# Minibinder variants against a Corynebacterium WhiB family regulator

The target is a WhiB family transcriptional regulator from Corynebacterium, or possibly one domain of it.

Target sequence: MDLRVTPGELEELRLIRAVHAALADGLCATGDASPHLWDAAVAGEPRKAVERRYAQAIAICEQCPVRQLCHGLAEALPETSGVWGGEVYEDPTKRAYQSRKTVDGRQRKARLRLKVLVRQRVACDVT

Starting binder: SKAEARAEANRQLAELEELIAKPKLTKKEALDLFNLLSQTLDFIHDNGLEDLFDRLEPVIDAWAEKVDEAHNQ

Modelled complex:
């Protein structure tokens, strides 16, 4: 057992794993559309082609039953890119600088939101 | 002002703590608390009061436990 993992880090890992499991129900995973629609832009890809595929991905995300969970995960993770939960996340290497305090605050908010969303999903499934 | 926002956040947190302290919540009460928790979470973040997440997180955890109990009944 690695004794260097704090209780808080273990709780966070469990939360992220539970969210990842729920995202298996996402339309990007279950649908017929190409997974490439959601991928970050790659070198050499024409801007208009990127814009067209992102628009398709966003439209699908708007119908997705786990959209809010997907968005929350993207906000909680430090290096997200591509389309997540209907939002475009730029490549981290191209983003404007943000202080560590600002990033930590956003990620903490996202983690707490994920706790709420995971349980709200369970509660709604019962009713 | 930030001082006014902090006072409001503490009021919302006290209300949430009071509601979650009930020994048993109905399913409706648990779902209504979902909305209140979400609103307070946004209010704290939007006003730069993130130190108050230390007070909010136990309330979220207690709420989640009560939702799990209701679901398993």
């Amino acid at each position: 057992m690695d004794l260097r993992v704090t209780p808080g880090e273990l709780e966070e890992l469990r939360l992220i794993r539970a969210v990842h499991a729920a995202l298996a129900d996402g339309l990007c995973a279950t649908g017929d559309a190409s997974p490439h629609l959601w991928d970050a832009a790659v070198a050499g890809e024409p801007r208009k082609a990127v814009e067209r595929r992102y628009a398709q991905a966003i439209a699908i995300c708007e119908q997705c039953p786990v959209r809010q969970l997907c968005h929350g995960l993207a906000e909680a993770l430090p290096e997200t890119s591509g389309v997540w939960g209907g939002e475009v996340y730029e490549d981290p290497t191209k983003r404007a600088y943000q202080s560590r305090k600002t990033v930590d605050g956003r990620q903490r908010k996202a983690r707490l939101r994920l706790k709420v969303l995971v349980r709200q999903r369970v509660a709604c499934d019962v009713t | 002002s930030k001082a006014e926002a902090r006072a409001e956040a503490n009021r919302q947190l006290a209300e949430l703590e009071e509601l979650i302290a009930k020994p048993k919540l109905t399913k409706k009460e648990a779902l209504d608390l979902f909305n209140l928790l979400s609103q307070t979470l946004d209010f704290i973040h939007d006003n730069g009061l993130e130190d108050l997440f230390d007070r909010l997180e136990p309330v979220i955890d207690a709420w989640a436990e009560k939702v799990d109990e209701a679901h398993n009944q």

All structures and effects on binding described here are computer predictions, not measurements.

## Helix 2 of the binder

The first round mutates binder histidine 45 to tyrosine, at a position that rests against target Lys109. The mutation is predicted to be beneficial, and this variant becomes the working design. Tyr45 keeps Lys109 and also reaches target Arg106, while far along the interface binder Ala70 picks up target Val126. An aromatic ring can lie well against long basic side chains, but the gain could also come from removing histidine.

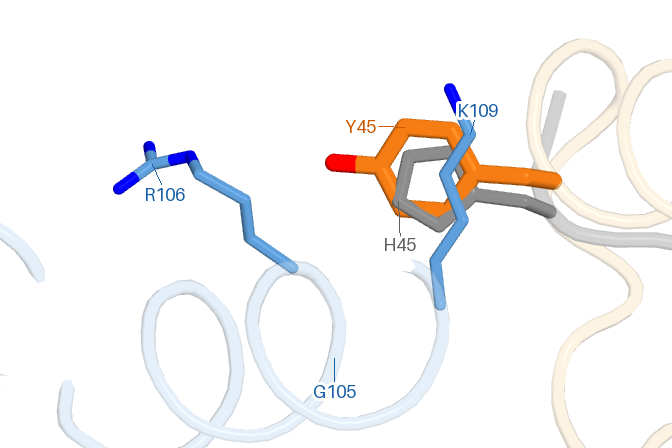
Binder histidine 45 (gray) to tyrosine (orange), with target Gly105, Arg106 and Lys109 in blue. The close-ups each come from a single predicted structure, whose polar contacts are dashed; the text counts only contacts that most of the models share.

Next comes alanine 30 to leucine, where the alanine only grazes target Ala123. The variant comes out ahead in the prediction, so Leu30 joins Tyr45 in the working design. The leucine has no consistent contact with the target. Elsewhere, binder His71 gains target Asp125, and binder Asp42 loses its salt bridge to target Lys109. These contacts do not explain the gain, which may be an indirect effect of how the binder's helices sit together.

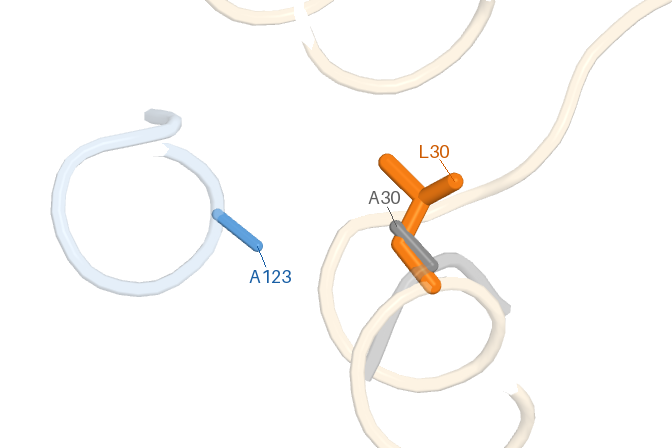
Alanine 30 to leucine, shown with target Ala123.

Mutating tyrosine 45 to glycine removes the ring that lies against target Arg106 and Lys109. This is predicted to be neutral, and Tyr45 stays. Gly45 retains only a faint contact with Lys109. Since the ring can go at no apparent cost, its packing is unlikely to be the whole reason tyrosine outdoes histidine here.

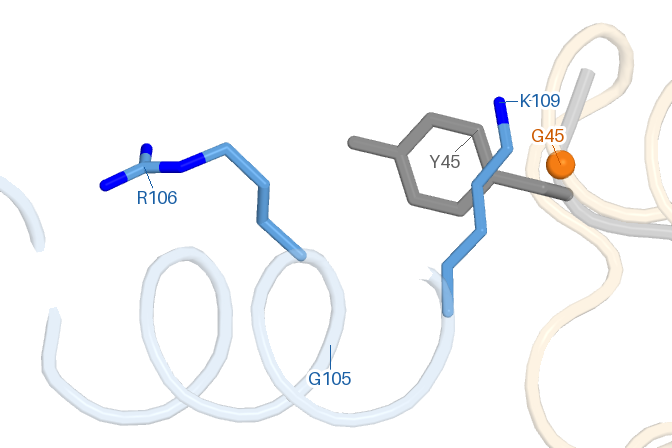
Tyrosine 45 to glycine, beside target Gly105, Arg106 and Lys109.

The following round changes leucine 41 to arginine. In the working design, this leucine nestles among target Lys109, Leu112 and Arg113. The prediction puts the variant far behind, and Leu41 is kept. Arg41 touches the same residues but brings a positive charge close to Arg113. Other contacts shift too, with binder Lys27 losing target Cys124 and binder Phe34 losing target Leu117. Charge repulsion and the loss of a nonpolar partner for Leu112 are both plausible causes.

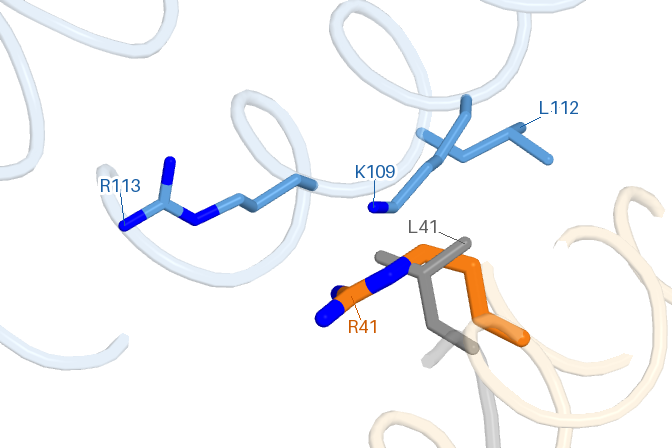
Leucine 41 to arginine, among target Lys109, Leu112 and Arg113.

## Helices 2 and 3 along the target's basic face

On binder helix 3, glutamate 57 to glutamine alters a residue that forms salt bridges with target Arg108 and Lys115 and leans on target Leu112. The mutation is predicted to be strongly deleterious and is dropped. Gln57 has no lasting hold on the target, and distant contacts made by binder Lys27, Phe34 and His71 also disappear. Glutamine is nearly the same size as glutamate, which suggests that the negative charge is what anchors this position.

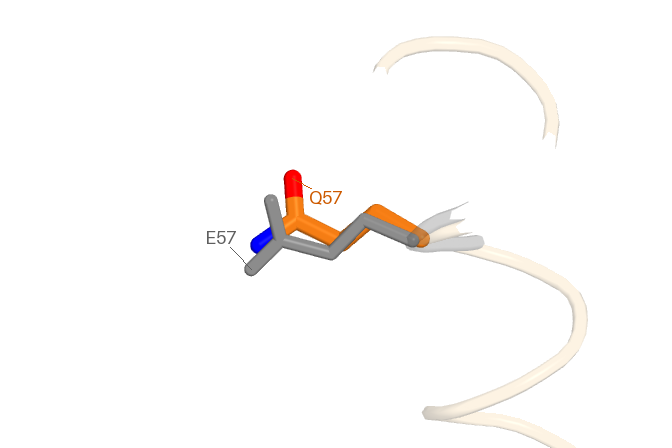
Glutamate 57 to glutamine, with the old binder overlaid on the new pose and no target residue near enough to draw.

Back on helix 2, aspartate 42 to tryptophan replaces an acid that pairs with target Arg113. The variant comes out about level in the prediction, leaving Asp42 in place. Trp42 lies against target Lys109 and Arg113. Either this packing makes up for the salt bridge, or the bridge contributes little to begin with.

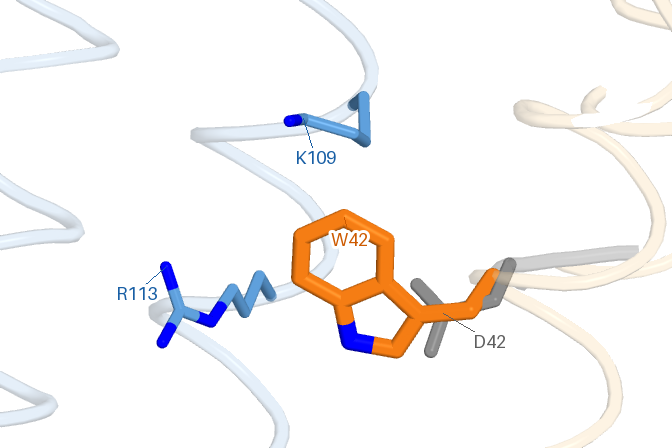
Aspartate 42 to tryptophan, next to target Lys109 and Arg113.

One helical turn away, serine 38 to glutamate lengthens a side chain that just brushes target Arg113 and Val116. The predicted effect is neutral, and the working design keeps Ser38. Glu38 forms a salt bridge with Arg113 and sits against Val116, while binder Asp42 regains its bridge to target Lys109. The added ion pairs may only repay the cost of drawing charged groups out of water.

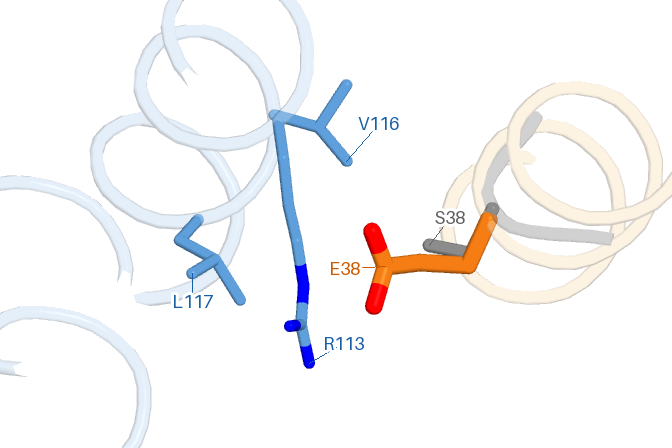
Serine 38 to glutamate, with target Arg113, Val116 and Leu117.

The next mutation is alanine 64 to threonine, at a helix 3 position touching target Arg119. It makes no real difference in the prediction and is not carried forward. Thr64 meets the same arginine, so the site appears to have room for a slightly larger side chain without offering it a new partner.

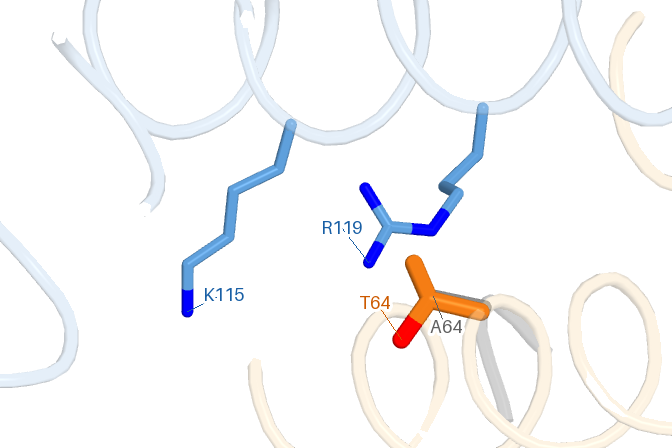
Alanine 64 to threonine, near target Lys115 and Arg119.

Near the binder's C terminus, histidine 71 to lysine changes a residue that contacts target Val122 and Asp125. This is predicted to be neutral, so His71 remains. Lys71 has the same neighbors and forms no salt bridge with Asp125. A flexible side chain near a helix end may be too mobile to profit from an opposite charge nearby.

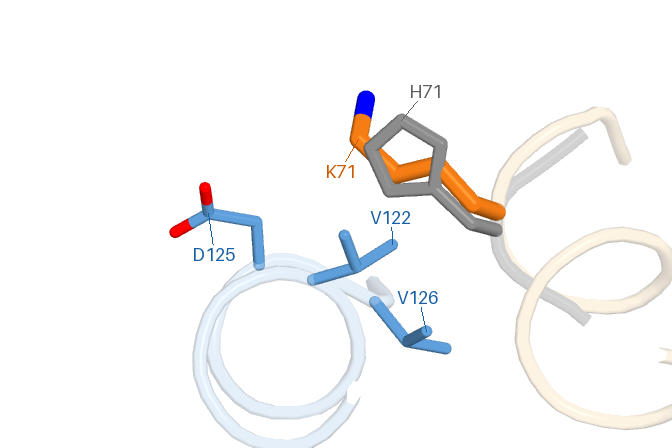
Histidine 71 to lysine, with target Val122, Asp125 and Val126.

## Around target Leu112

Leucine 41 to glutamate puts a negative charge where the binder's leucine meets target Lys109, Leu112 and Arg113. The variant falls far behind in the prediction and is set aside. It cannot be placed reliably on the target, so there are no new contacts to interpret. With both arginine and glutamate faring badly, repulsion alone is an inadequate explanation. Position 41 more likely needs a hydrophobic side chain against Leu112 and the nonpolar stems of its basic neighbors.

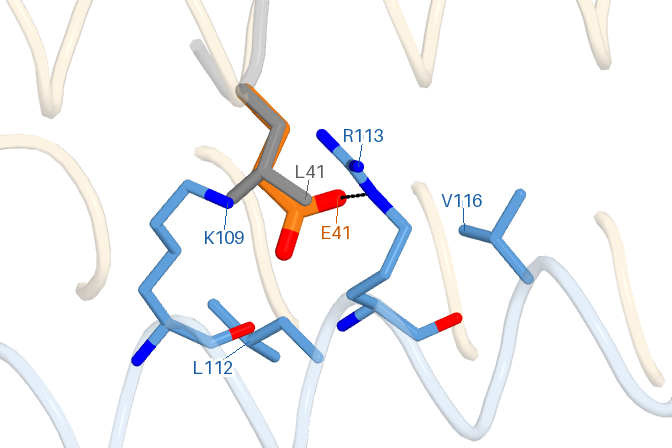
Leucine 41 to glutamate, shown with target Lys109, Leu112, Arg113 and Val116.

The converse swap, glutamate 57 to leucine, replaces the acid that spans target Arg108 and Lys115 and touches Leu112. It is predicted to be highly deleterious, and Glu57 is retained. Here too, no trustworthy bound arrangement emerges. Leucine could in principle suit Leu112, but neither it nor glutamine substitutes for glutamate, which again points to the salt bridges.

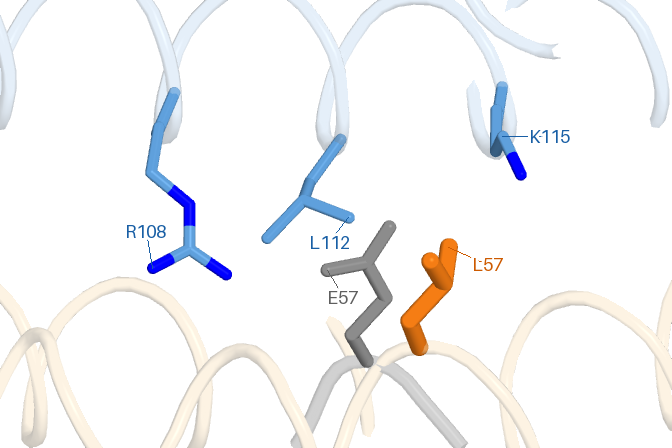
Glutamate 57 to leucine, shown with target Arg108, Leu112 and Lys115.

Another round takes phenylalanine 53 to glutamine. The binder's ring sits against target Arg108, Lys109 and Leu112. The prediction places this variant far behind the working design, which keeps Phe53. Gln53 holds only Leu112, and on the adjacent helix Leu41 loses target Lys109 and Tyr45 loses target Arg106. The ring probably both covers this patch and supports the binder side chains around it, which a flexible amide does poorly.

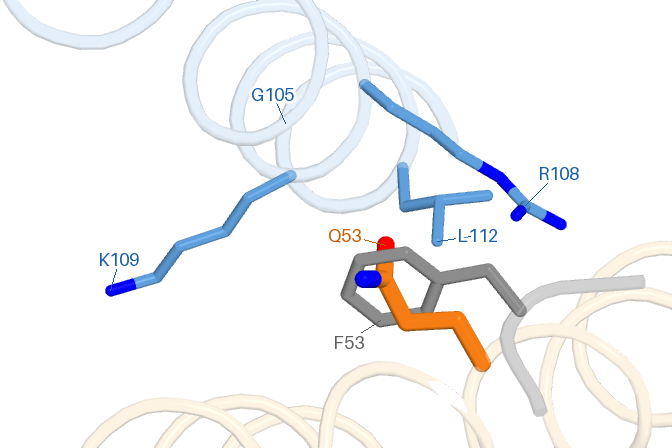
Phenylalanine 53 to glutamine, with target Gly105, Arg108, Lys109 and Leu112.

## The target's C-terminal tail and the helix leading to it

Lysine 27 to phenylalanine changes a helix 2 residue that lies against target Cys124 and Val126 and hydrogen bonds to their backbone. The mutation is predicted to be deleterious, though less severely than glutamine at position 53, and is not kept. Phe27 touches target Ala123 and Val126, but the hydrogen bonds are gone, and binder Val67, Ala70 and His71 lose contacts in the same region. The lysine's amino group seems to pin the target's tail in a way a phenyl ring cannot.

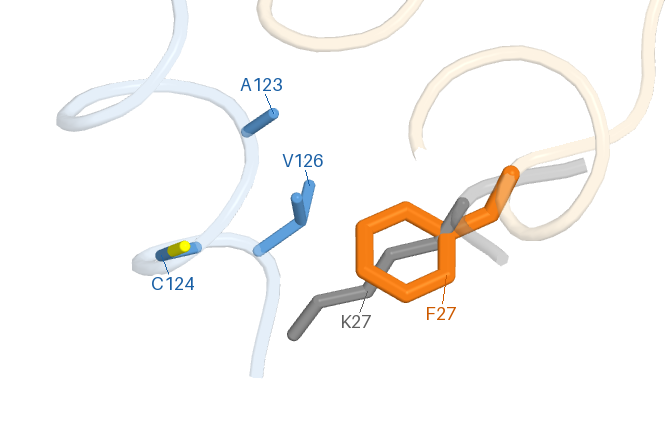
Lysine 27 to phenylalanine, beside target Ala123, Cys124 and Val126.

On helix 3, leucine 56 to isoleucine reshapes a side chain with no regular partner on the target. The two versions come out about even in the prediction, and Leu56 stays. Ile56 skims target Leu112, while binder Asp42 switches its salt bridge from target Arg113 to Lys109. Exchanging similar hydrophobic residues just outside the contact surface presumably disturbs little.

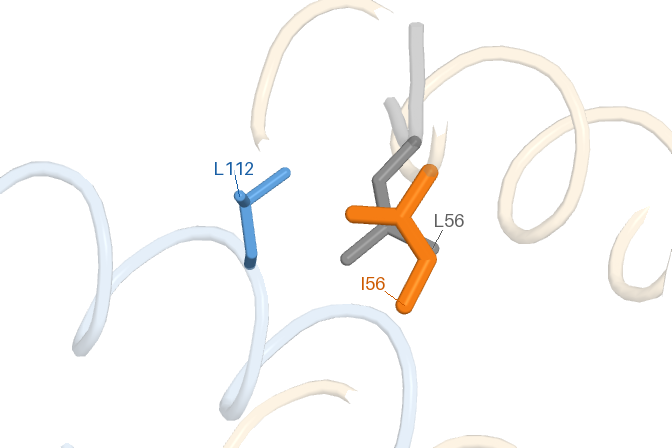
Leucine 56 to isoleucine, near target Leu112.

Phenylalanine 34 to alanine trims a helix 2 ring that contacts target Val116, Leu117 and Gln120. The variant comes out ahead in the prediction, and Ala34 enters the working design. Alanine keeps only Gln120, but binder Leu31 now reaches target Cys124, and binder Asp42 bridges to target Lys109 as well as Arg113. One reading is that the bulky ring, for all its contacts, keeps helix 2 from settling comfortably against the target.

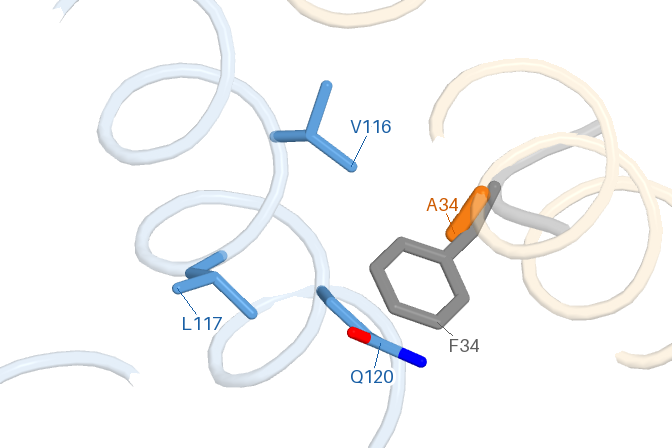
Phenylalanine 34 to alanine, with target Val116, Leu117 and Gln120.

## Helix 3 opposite target Arg108 and Arg119

With Ala34 in place, phenylalanine 53 to histidine alters the residue resting on target Arg108, Lys109 and Leu112. The mutation is predicted to be neutral, and Phe53 is retained. His53 keeps Arg108 and Leu112 but not Lys109. Binder Tyr45 also loses target Arg106, and binder Glu57 loses its bridge to Arg108 while keeping the one to target Lys115. Since histidine is tolerated and glutamine is not, a flat ring may matter more than strong hydrophobicity, although the two are tested with different residues at position 34.

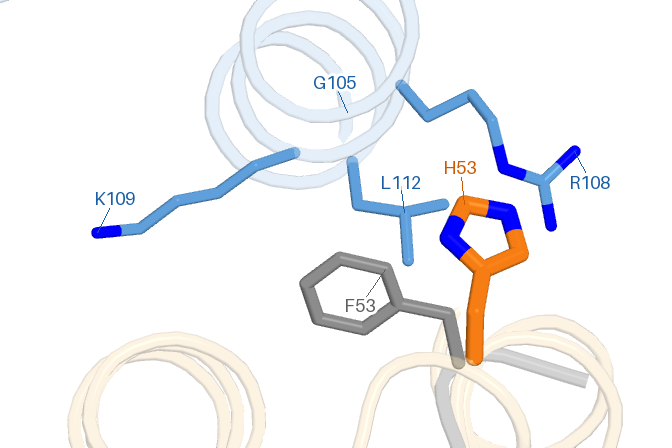
Phenylalanine 53 to histidine, with target Gly105, Arg108, Lys109 and Leu112.

Aspartate 68 to glutamate extends a binder acid that lies against target Arg119 and forms a salt bridge with it. The prediction is essentially unchanged, so Asp68 stays. Glu68 preserves both interactions, though binder Val67 slips off Arg119. The long arginine side chain can probably adjust to either acid.

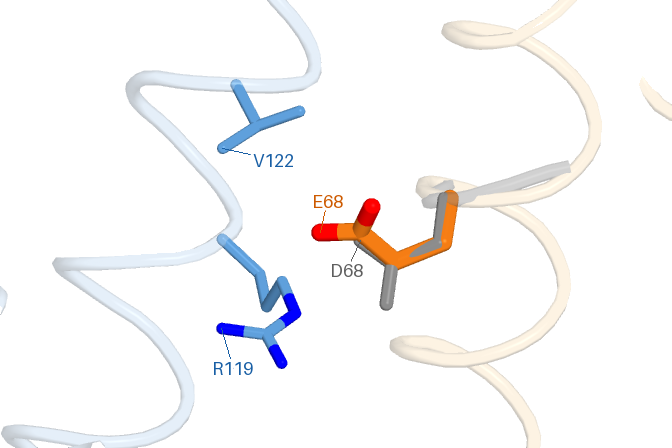
Aspartate 68 to glutamate, next to target Arg119 and Val122.

## The whole interface

The best design of the series carries histidine 45 to tyrosine, alanine 30 to leucine and phenylalanine 34 to alanine. It comes out far ahead of the starting binder in the prediction, and its interface is modelled with confidence.

Final binder: SKAEARAEANRQLAELEELIAKPKLTKKELLDLANLLSQTLDFIYDNGLEDLFDRLEPVIDAWAEKVDEAHNQ

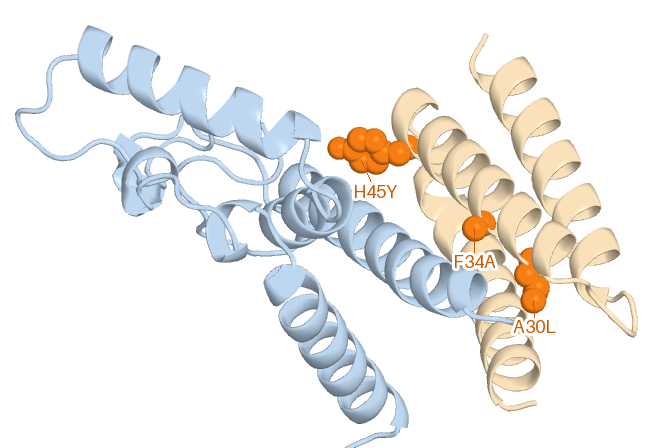
The final complex, with the target pale blue, the binder pale orange and the side chains that differ from the start as orange spheres.

The predictions favor a binder that surrounds target Leu112 with a hydrophobic side chain at position 41, a ring at 53 and a negative charge at 57, within reach of target Lys115 and Arg108. At the target's tail, they favor a hydrogen bond donor such as lysine at binder position 27. They also prefer small alanine to phenylalanine at 34, leucine to alanine at 30 and tyrosine to histidine at 45, though glycine serves about as well as tyrosine. Binder Ile60 and Trp63 cover target Val116, but their contribution is untested.

Binder positions 38, 42, 56, 64, 68 and 71 accept the substitutions tried, with no predicted gain. The changes to avoid are a charge of either sign at 41, an uncharged residue at 57, a flexible amide at 53 and a nonpolar ring at 27. Although this face of the target is rich in arginine and lysine, the predictions reward a well-placed acid beside nonpolar packing, and show no benefit from simply adding negative charge.